Student: The target is a DUF2283 domain-containing protein from Desulfurococcaceae, possibly just one domain of it: MEKKYFIENLGNVWIEYDRQNDILYLHFTTEIGDADEEVLSEDGDVVFRLKEGRLISVMVLNFSEKIGGTII

The starting design is an 83-residue minibinder: LNKVRLLAILFITILIILDAVEKEGSEHSAEAIFLRNAEQFIQLYNIMMDLYNKYYDQFPESEKARIDEAKKKMDKIYEKINQ

Predicted starting complex, target first:
Amino acid sequence: MEKKYFIENLGNVWIEYDRQNDILYLHFTTEIGDADEEVLSEDGDVVFRLKEGRLISVMVLNFSEKIGGTII
Amino acid sequence: LNKVRLLAILFITILIILDAVEKEGSEHSAEAIFLRNAEQFIQLYNIMMDLYNKYYDQFPESEKARIDEAKKKMDKIYEKINQ
Repeated sequence: MEKKYFIENLGNVWIEYDRQNDILYLHFTTEIGDADEEVLSEDGDVVFRLKEGRLISVMVLNFSEKIGGTII
Repeated sequence: LNKVRLLAILFITILIILDAVEKEGSEHSAEAIFLRNAEQFIQLYNIMMDLYNKYYDQFPESEKARIDEAKKKMDKIYEKINQ
């Protein structure tokens, strides 16, 4: 079951929000592929996902907490 | 969630990503990763600048400071890519 709050296609970059898990995805590919390397921020909440040395997506965990309530 | 608020959220998301923990000399900083992935960054940058120019006056006044900070950080990375 897809649990996305909003989806935006902005040319070759698109955004997904997983409302159930509170994760925002920023994708640089039109296909959701498997990462072979993940690089985490120090707090572990921002994840850079790479495949064969190329950045394919960025995840922001605990998204609603990080963005604050001022926009929503 | 209207389109303008979604776009403001996008800018704040970029700011969060770019502010992700920086350590002096870290190869894992957001800046370092984007410098190694310039194609992806340039795609994102061009999109975000078009949105900034088109929608800035419509963004919530309370968020304009964070939106401007995001733009400034993206401009810095873009300049480094084009050196």

How does it sit on the target?

Tutor: The structures are computed, not measured, so every effect on binding is a prediction too. The binder's first helix lays I9, I12, T13, I16 and I17 along a hydrophobic surface that includes target F48, V58, V60, F63 and I67. Its second helix covers target V39, F48 and L55, its third reaches target L10, V13 and F28, and its fourth meets target I67, T70 and I71.

Student: What does R5K do in the first helix?

Tutor: It ranks about the same, so the start remains the working design. Lysine keeps arginine's positive charge and its hydrogen bond to the backbone of target I71, and also rests against that residue.

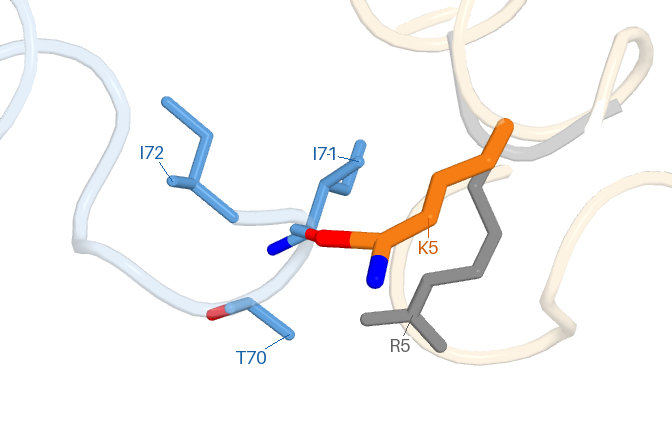
R5K beside target T70, I71 and I72, with the old side chain gray, the new one orange and target residues blue. Throughout, dashed lines are the polar contacts of just the one model drawn; the text counts only contacts that most of the models share.

Student: And Q40S, in the third helix?

Tutor: Predicted binding is essentially unchanged, and the change is not kept. Glutamine lies against target F28 and hydrogen-bonds to the backbone of target L55, while the shorter serine only grazes F28. Those glutamine contacts seem dispensable.

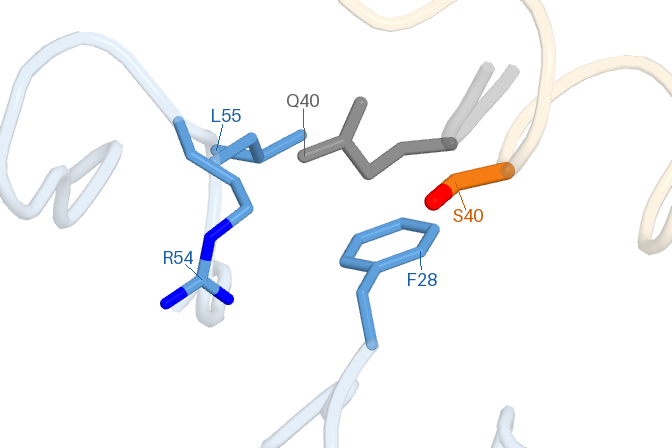
Q40S with target F28, R54 and L55.

Student: What about A20V, I33E, F34L and Q43K together?

Tutor: That variant ranks far worse. Binder V20 adds target F48, but E33 gives up isoleucine's contacts with target V39, F48 and L55, L34 loses target F28, and K43 has no stable partner. A charge facing a hydrophobic patch is a plausible cause, though it is not isolated.

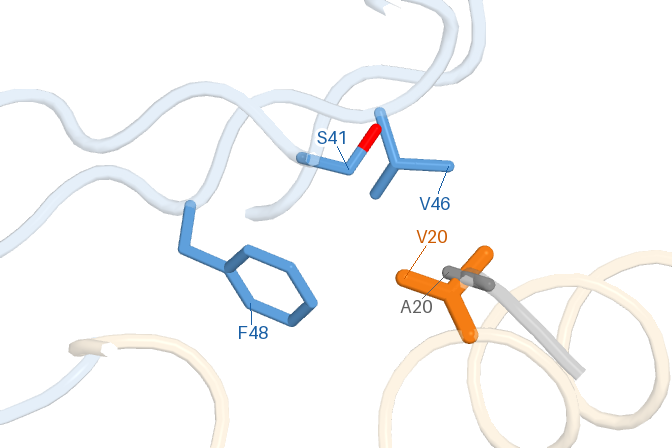
A20V near target S41, V46 and F48.

Student: How do R5K, V21S, Q40E and R66L fare?

Tutor: They rank level with the working design, which stays. Binder E40 gains a salt bridge to target R54, while L66 loses arginine's hydrogen bond to the backbone of target I67. Binder K5 bonds to the backbone of target I72 instead of I71, and position 21 remains peripheral. Gains and losses may cancel, or all be small.

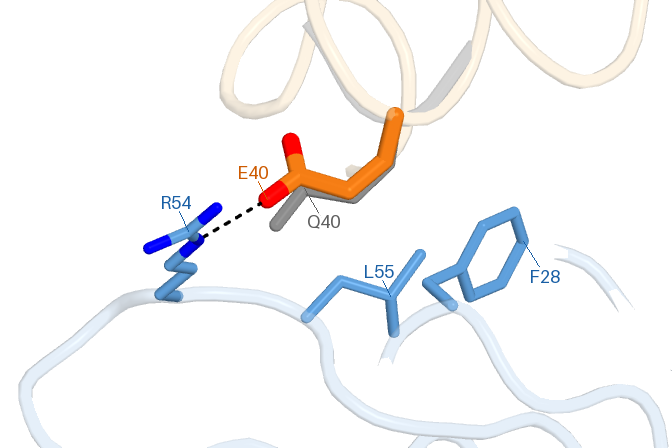
Q40E among target F28, R54 and L55.

Student: What happens with I17Y alone?

Tutor: It is predicted to impair binding. Isoleucine nestles among target F48, V58 and V60; tyrosine reaches V46 but loses V60. Binder T13 and I16 also slip off target F63 and I67, respectively, suggesting that the larger ring disturbs how the first helix sits.

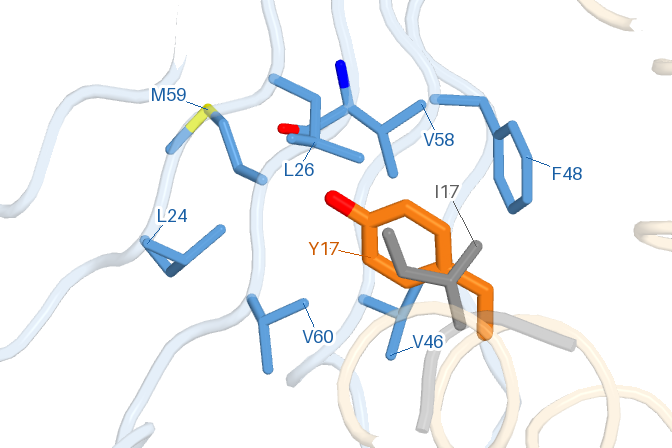
I17Y facing target V46, F48, V58 and V60.

Student: And I9A, I16S, F34A and I47L?

Tutor: The calculation strongly disfavors them. It finds no reliable placement for the binder, so new contacts cannot be read. Binder I9, I16 and F34 normally cover hydrophobic residues such as target F63, I67 and F28, and shrinking all three probably removes too much nonpolar surface.

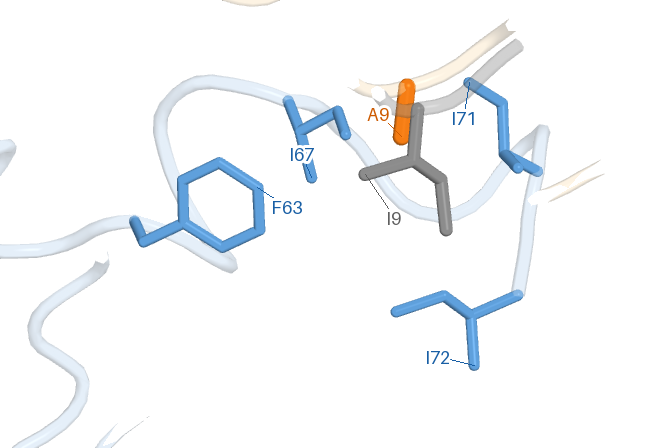
I9A near target F63, I67 and I71, with the variant laid onto the earlier design's pose.

Student: What about R5L, L6V, I17M and N37R?

Tutor: This variant is predicted to bind far worse, again without a trustworthy pose. It replaces binder R5 and N37, which hydrogen-bond to the target backbone at I71 and L55, and reshapes the hydrophobic side chains at binder positions 6 and 17. No single change can be blamed.

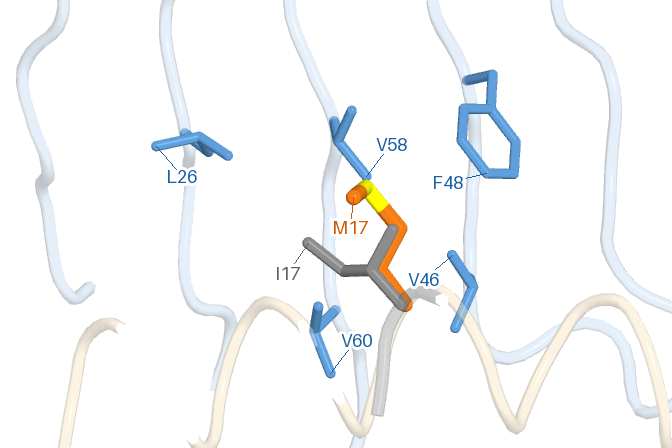
I17M near target F48, V58 and V60, with the variant overlaid on the earlier design's pose.

Student: Suppose the changes are T13M, I16D, I17F and K23H.

Tutor: They rank far worse. Binder M13 trades target L24 and F63 for L26 and V60, while binder F17 loses target V58 and V60. Binder D16 and H23 make no lasting contact. Aspartate is likely a poor substitute for an isoleucine lying along target K66 and I67, and the ring at 17 may add to the cost.

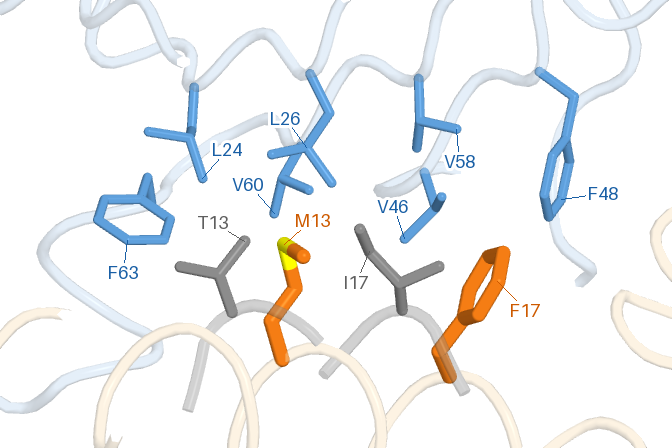
I17F and T13M with target L24, L26, F48, V60 and F63.

Student: How about I9Y, I12R, I17E and H28L?

Tutor: They are predicted to diminish binding sharply, and the binder's placement becomes uncertain. Binder I12 ordinarily touches target I67 and I71, and binder I17 sits in the patch around target V58. Burying charges is costly, which may explain the result.

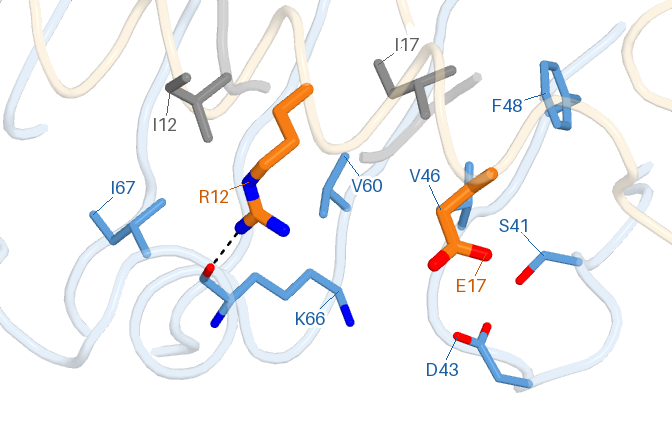
I17E and I12R with target V46, F48, V60, K66 and I67.

Student: What does Q40E do by itself?

Tutor: The ranking hardly moves, so the working design keeps Q40. Glutamate stays against target F28 and swaps the hydrogen bond to target L55's backbone for a salt bridge with target R54, apparently an even trade.

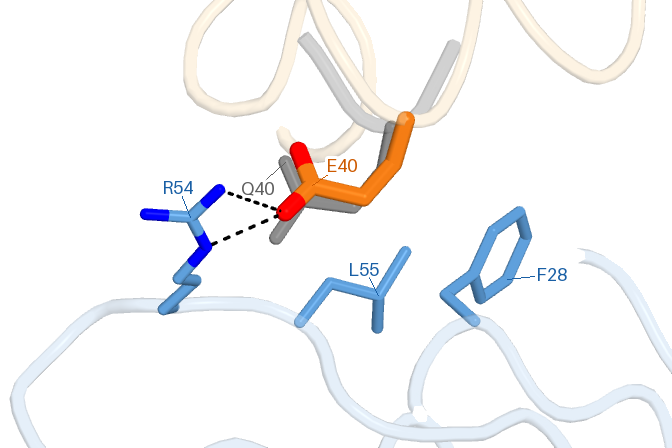
Q40E beside target F28, R54 and L55.

Student: And T13V, I17W, V21Y and Q43L?

Tutor: That set is heavily disfavored by the calculation. Yet binder W17 adds target L26 and V46, Y21 hydrogen-bonds to the target backbone at V39, S41 and V46, V13 keeps threonine's partners, and L43 meets target N12. Elsewhere, binder I16 loses target I67 and binder F34 loses target F28. The contacts do not clearly explain so large a drop; touching more of the target need not mean fitting better.

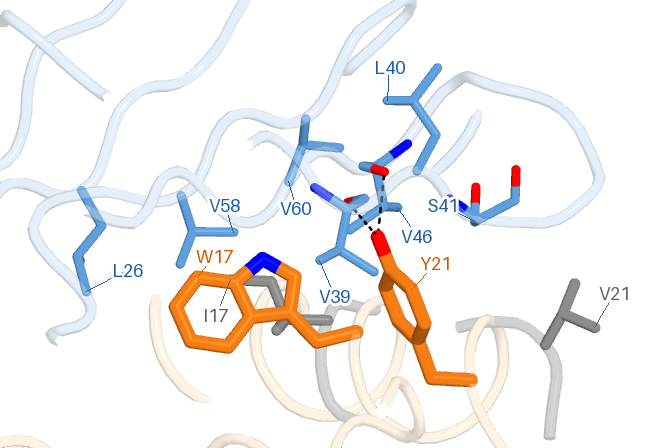
I17W and V21Y against target L26, V39, S41, V46 and V58.

Student: What comes of L1V, L6Y, I16M and Q40I?

Tutor: The variant ranks worse. Binder M16 adds target F63, and I40 lies against target F28, R54 and L55 without glutamine's hydrogen bond. Binder V1 loses target Y5 and binder Y6 loses target E8, so a looser N-terminal end may contribute.

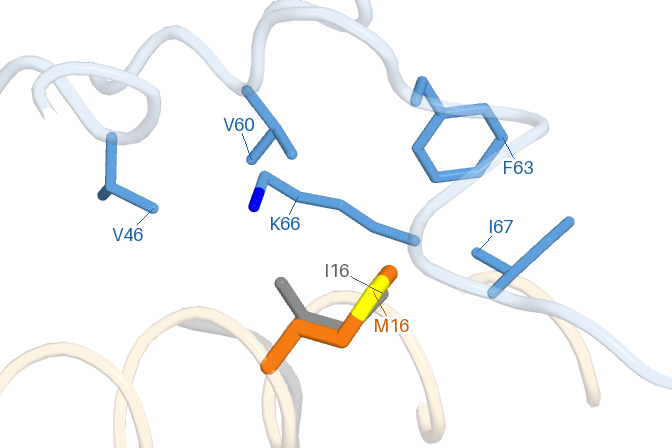
I16M near target F63, K66 and I67.

Student: And R66K, in the binder's fourth helix?

Tutor: It is predicted to improve binding, and this variant becomes the working design. Arginine hydrogen-bonds to the backbone of target I67, which lysine only brushes. Binder L6 and A8 gain target L10 and I71, respectively, while binder I16 and F34 lose target I67 and F28. The binder may settle differently, but the local contacts do not explain the gain.

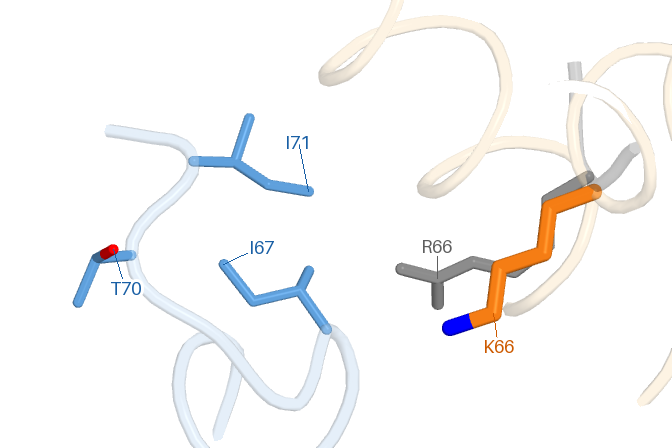
R66K beside target I67, T70 and I71.

Student: From there, what do L1F, K23R, N37D and L44R do?

Tutor: They are predicted to impair binding greatly. Binder F1 reaches target Y5 and I72, and R23 forms salt bridges with target D43 and D45. However, binder D37 loses asparagine's hold on target L55, and R44 puts a charge beside target F28's ring, though it bonds to that residue's backbone. These two changes may outweigh the gains.

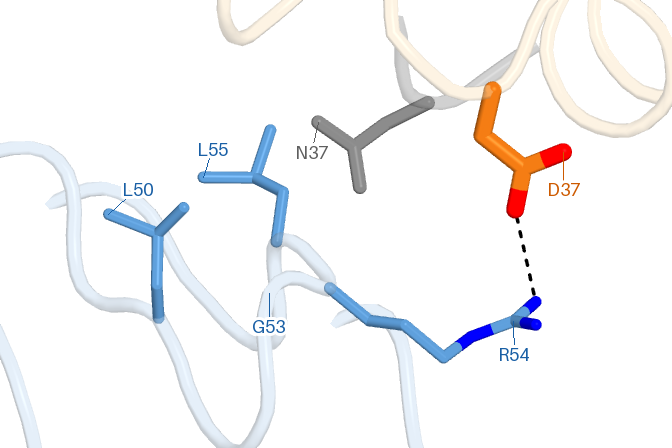
N37D near target G53, R54 and L55.

Student: What about I12Y, I14A, N37V and Q40E?

Tutor: The calculation favors them, and all four join the working design. Binder V37 gives up asparagine's hydrogen bond but leans on target R54 and L55. Binder E40 and E39 both form salt bridges with target R54, and binder R36 pairs with target E37. Binder Y12 keeps target I67, and position 14 has no stable contact before or after. The charge network may help, but Q40E alone is neutral in the starting design, so the other changes probably matter.

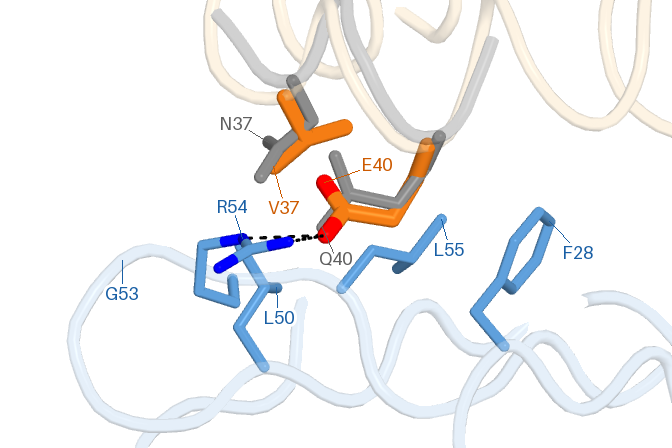
N37V and Q40E with target F28, R54 and L55.

Student: How do L6Q, K23F, L44V and I47T compare?

Tutor: They rank far worse, with no dependable pose. In the working design, binder L6 and I47 cover target L10, I47 also meets target V13, and L44 rests on target F28. Making these side chains smaller or more polar probably weakens that hydrophobic flank.

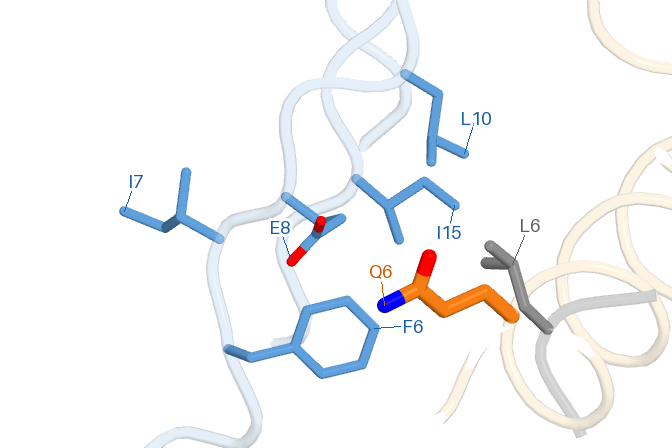
L6Q near target F6, E8 and L10, with the variant placed on the earlier design's pose.

Student: And A20S, V21S, E27A and F59T?

Tutor: Together they are predicted to boost binding, and they are carried into the working design. Binder S20 retains target V46, while S21 leaves target S41 and just skims E42. Binder positions 27 and 59 have no steady partner either way. Binder E63 gains target I71 and binder L10 loses target I15, but such modest shifts leave the benefit unexplained.

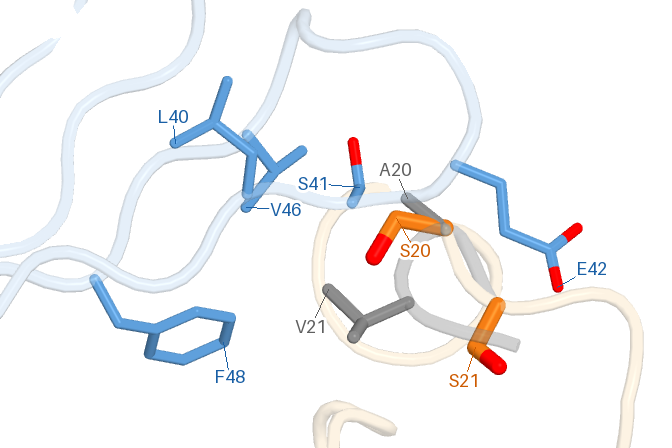
A20S and V21S near target S41, E42 and V46.

Student: What does E40W do?

Tutor: That variant is predicted to bind far worse. Tryptophan keeps target F28 and reaches V13 and L26, but abandons L55 and the salt bridge with R54. Binder V37 also loses target R54. Since serine and glutamine are tolerated here in the starting design, bulk may matter as well as the lost charge.

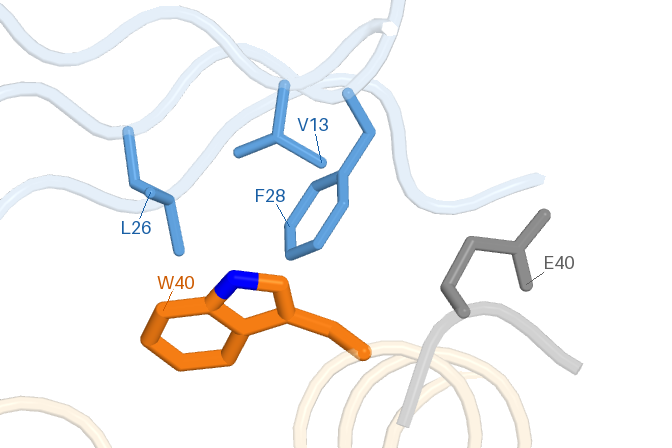
E40W with target V13, L26 and F28, with the old binder laid onto the new pose.

Student: What if E40W comes with H28L, I33V and Q43Y?

Tutor: It also ranks far worse, and the binder cannot be placed with confidence. Binder H28 and I33 normally touch target V39, and Q43 touches target N12. E40W could account for the drop by itself, and the other changes do not rescue it.

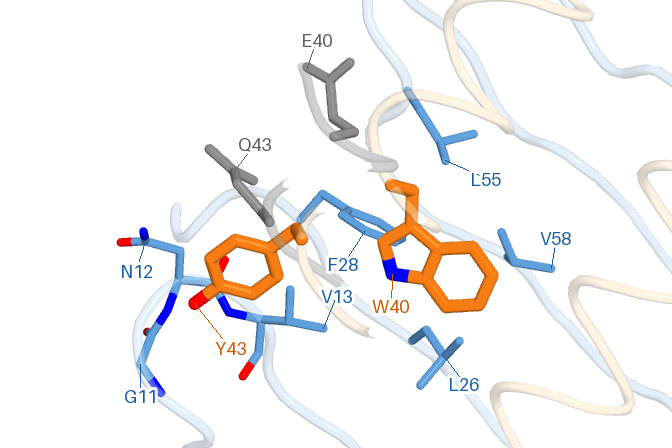
E40W and Q43Y near target N12, V13, L26 and F28, with the variant overlaid on the earlier design's pose.

Student: Which design comes out best overall?

Tutor: The one carrying I12Y, I14A, A20S, V21S, E27A, N37V, Q40E, F59T and R66K. It ranks far better than the start, and its interface is predicted with confidence: LNKVRLLAILFYTALIILDSSEKEGSAHSAEAIFLRVAEEFIQLYNIMMDLYNKYYDQTPESEKAKIDEAKKKMDKIYEKINQ

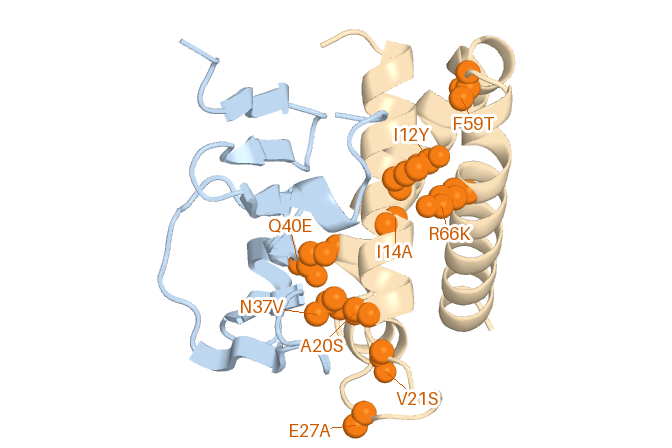
The whole final complex, with the target pale blue, the binder pale orange and side chains that differ from the start as orange spheres.

Student: So what does this target want from a binder?

Tutor: The predictions favor a hydrophobic face built largely from moderately sized side chains. On the binder's first helix, T13 meets target L24 and F63, I16 lies along target K66 and I67, and I17 fits among target V46, F48, V58 and V60. Binder A30, I33 and F34 gather around target F48, while binder L6, L44 and I47 cover the flank formed by target L10, V13 and F28.

At the edge, they favor a combination: binder V37 against target R54 and L55, acidic binder E39 and E40 around target R54, and binder R36 opposite target E37. Lysine is preferred to arginine at binder position 66, and small polar residues are accepted at 20 and 21.

The clearest things to avoid are tyrosine at binder position 17 and tryptophan at 40, each disfavored alone. Evidence from combined changes also argues against other replacements for I17, charges on the hydrophobic face, and shrinking several of its side chains at once.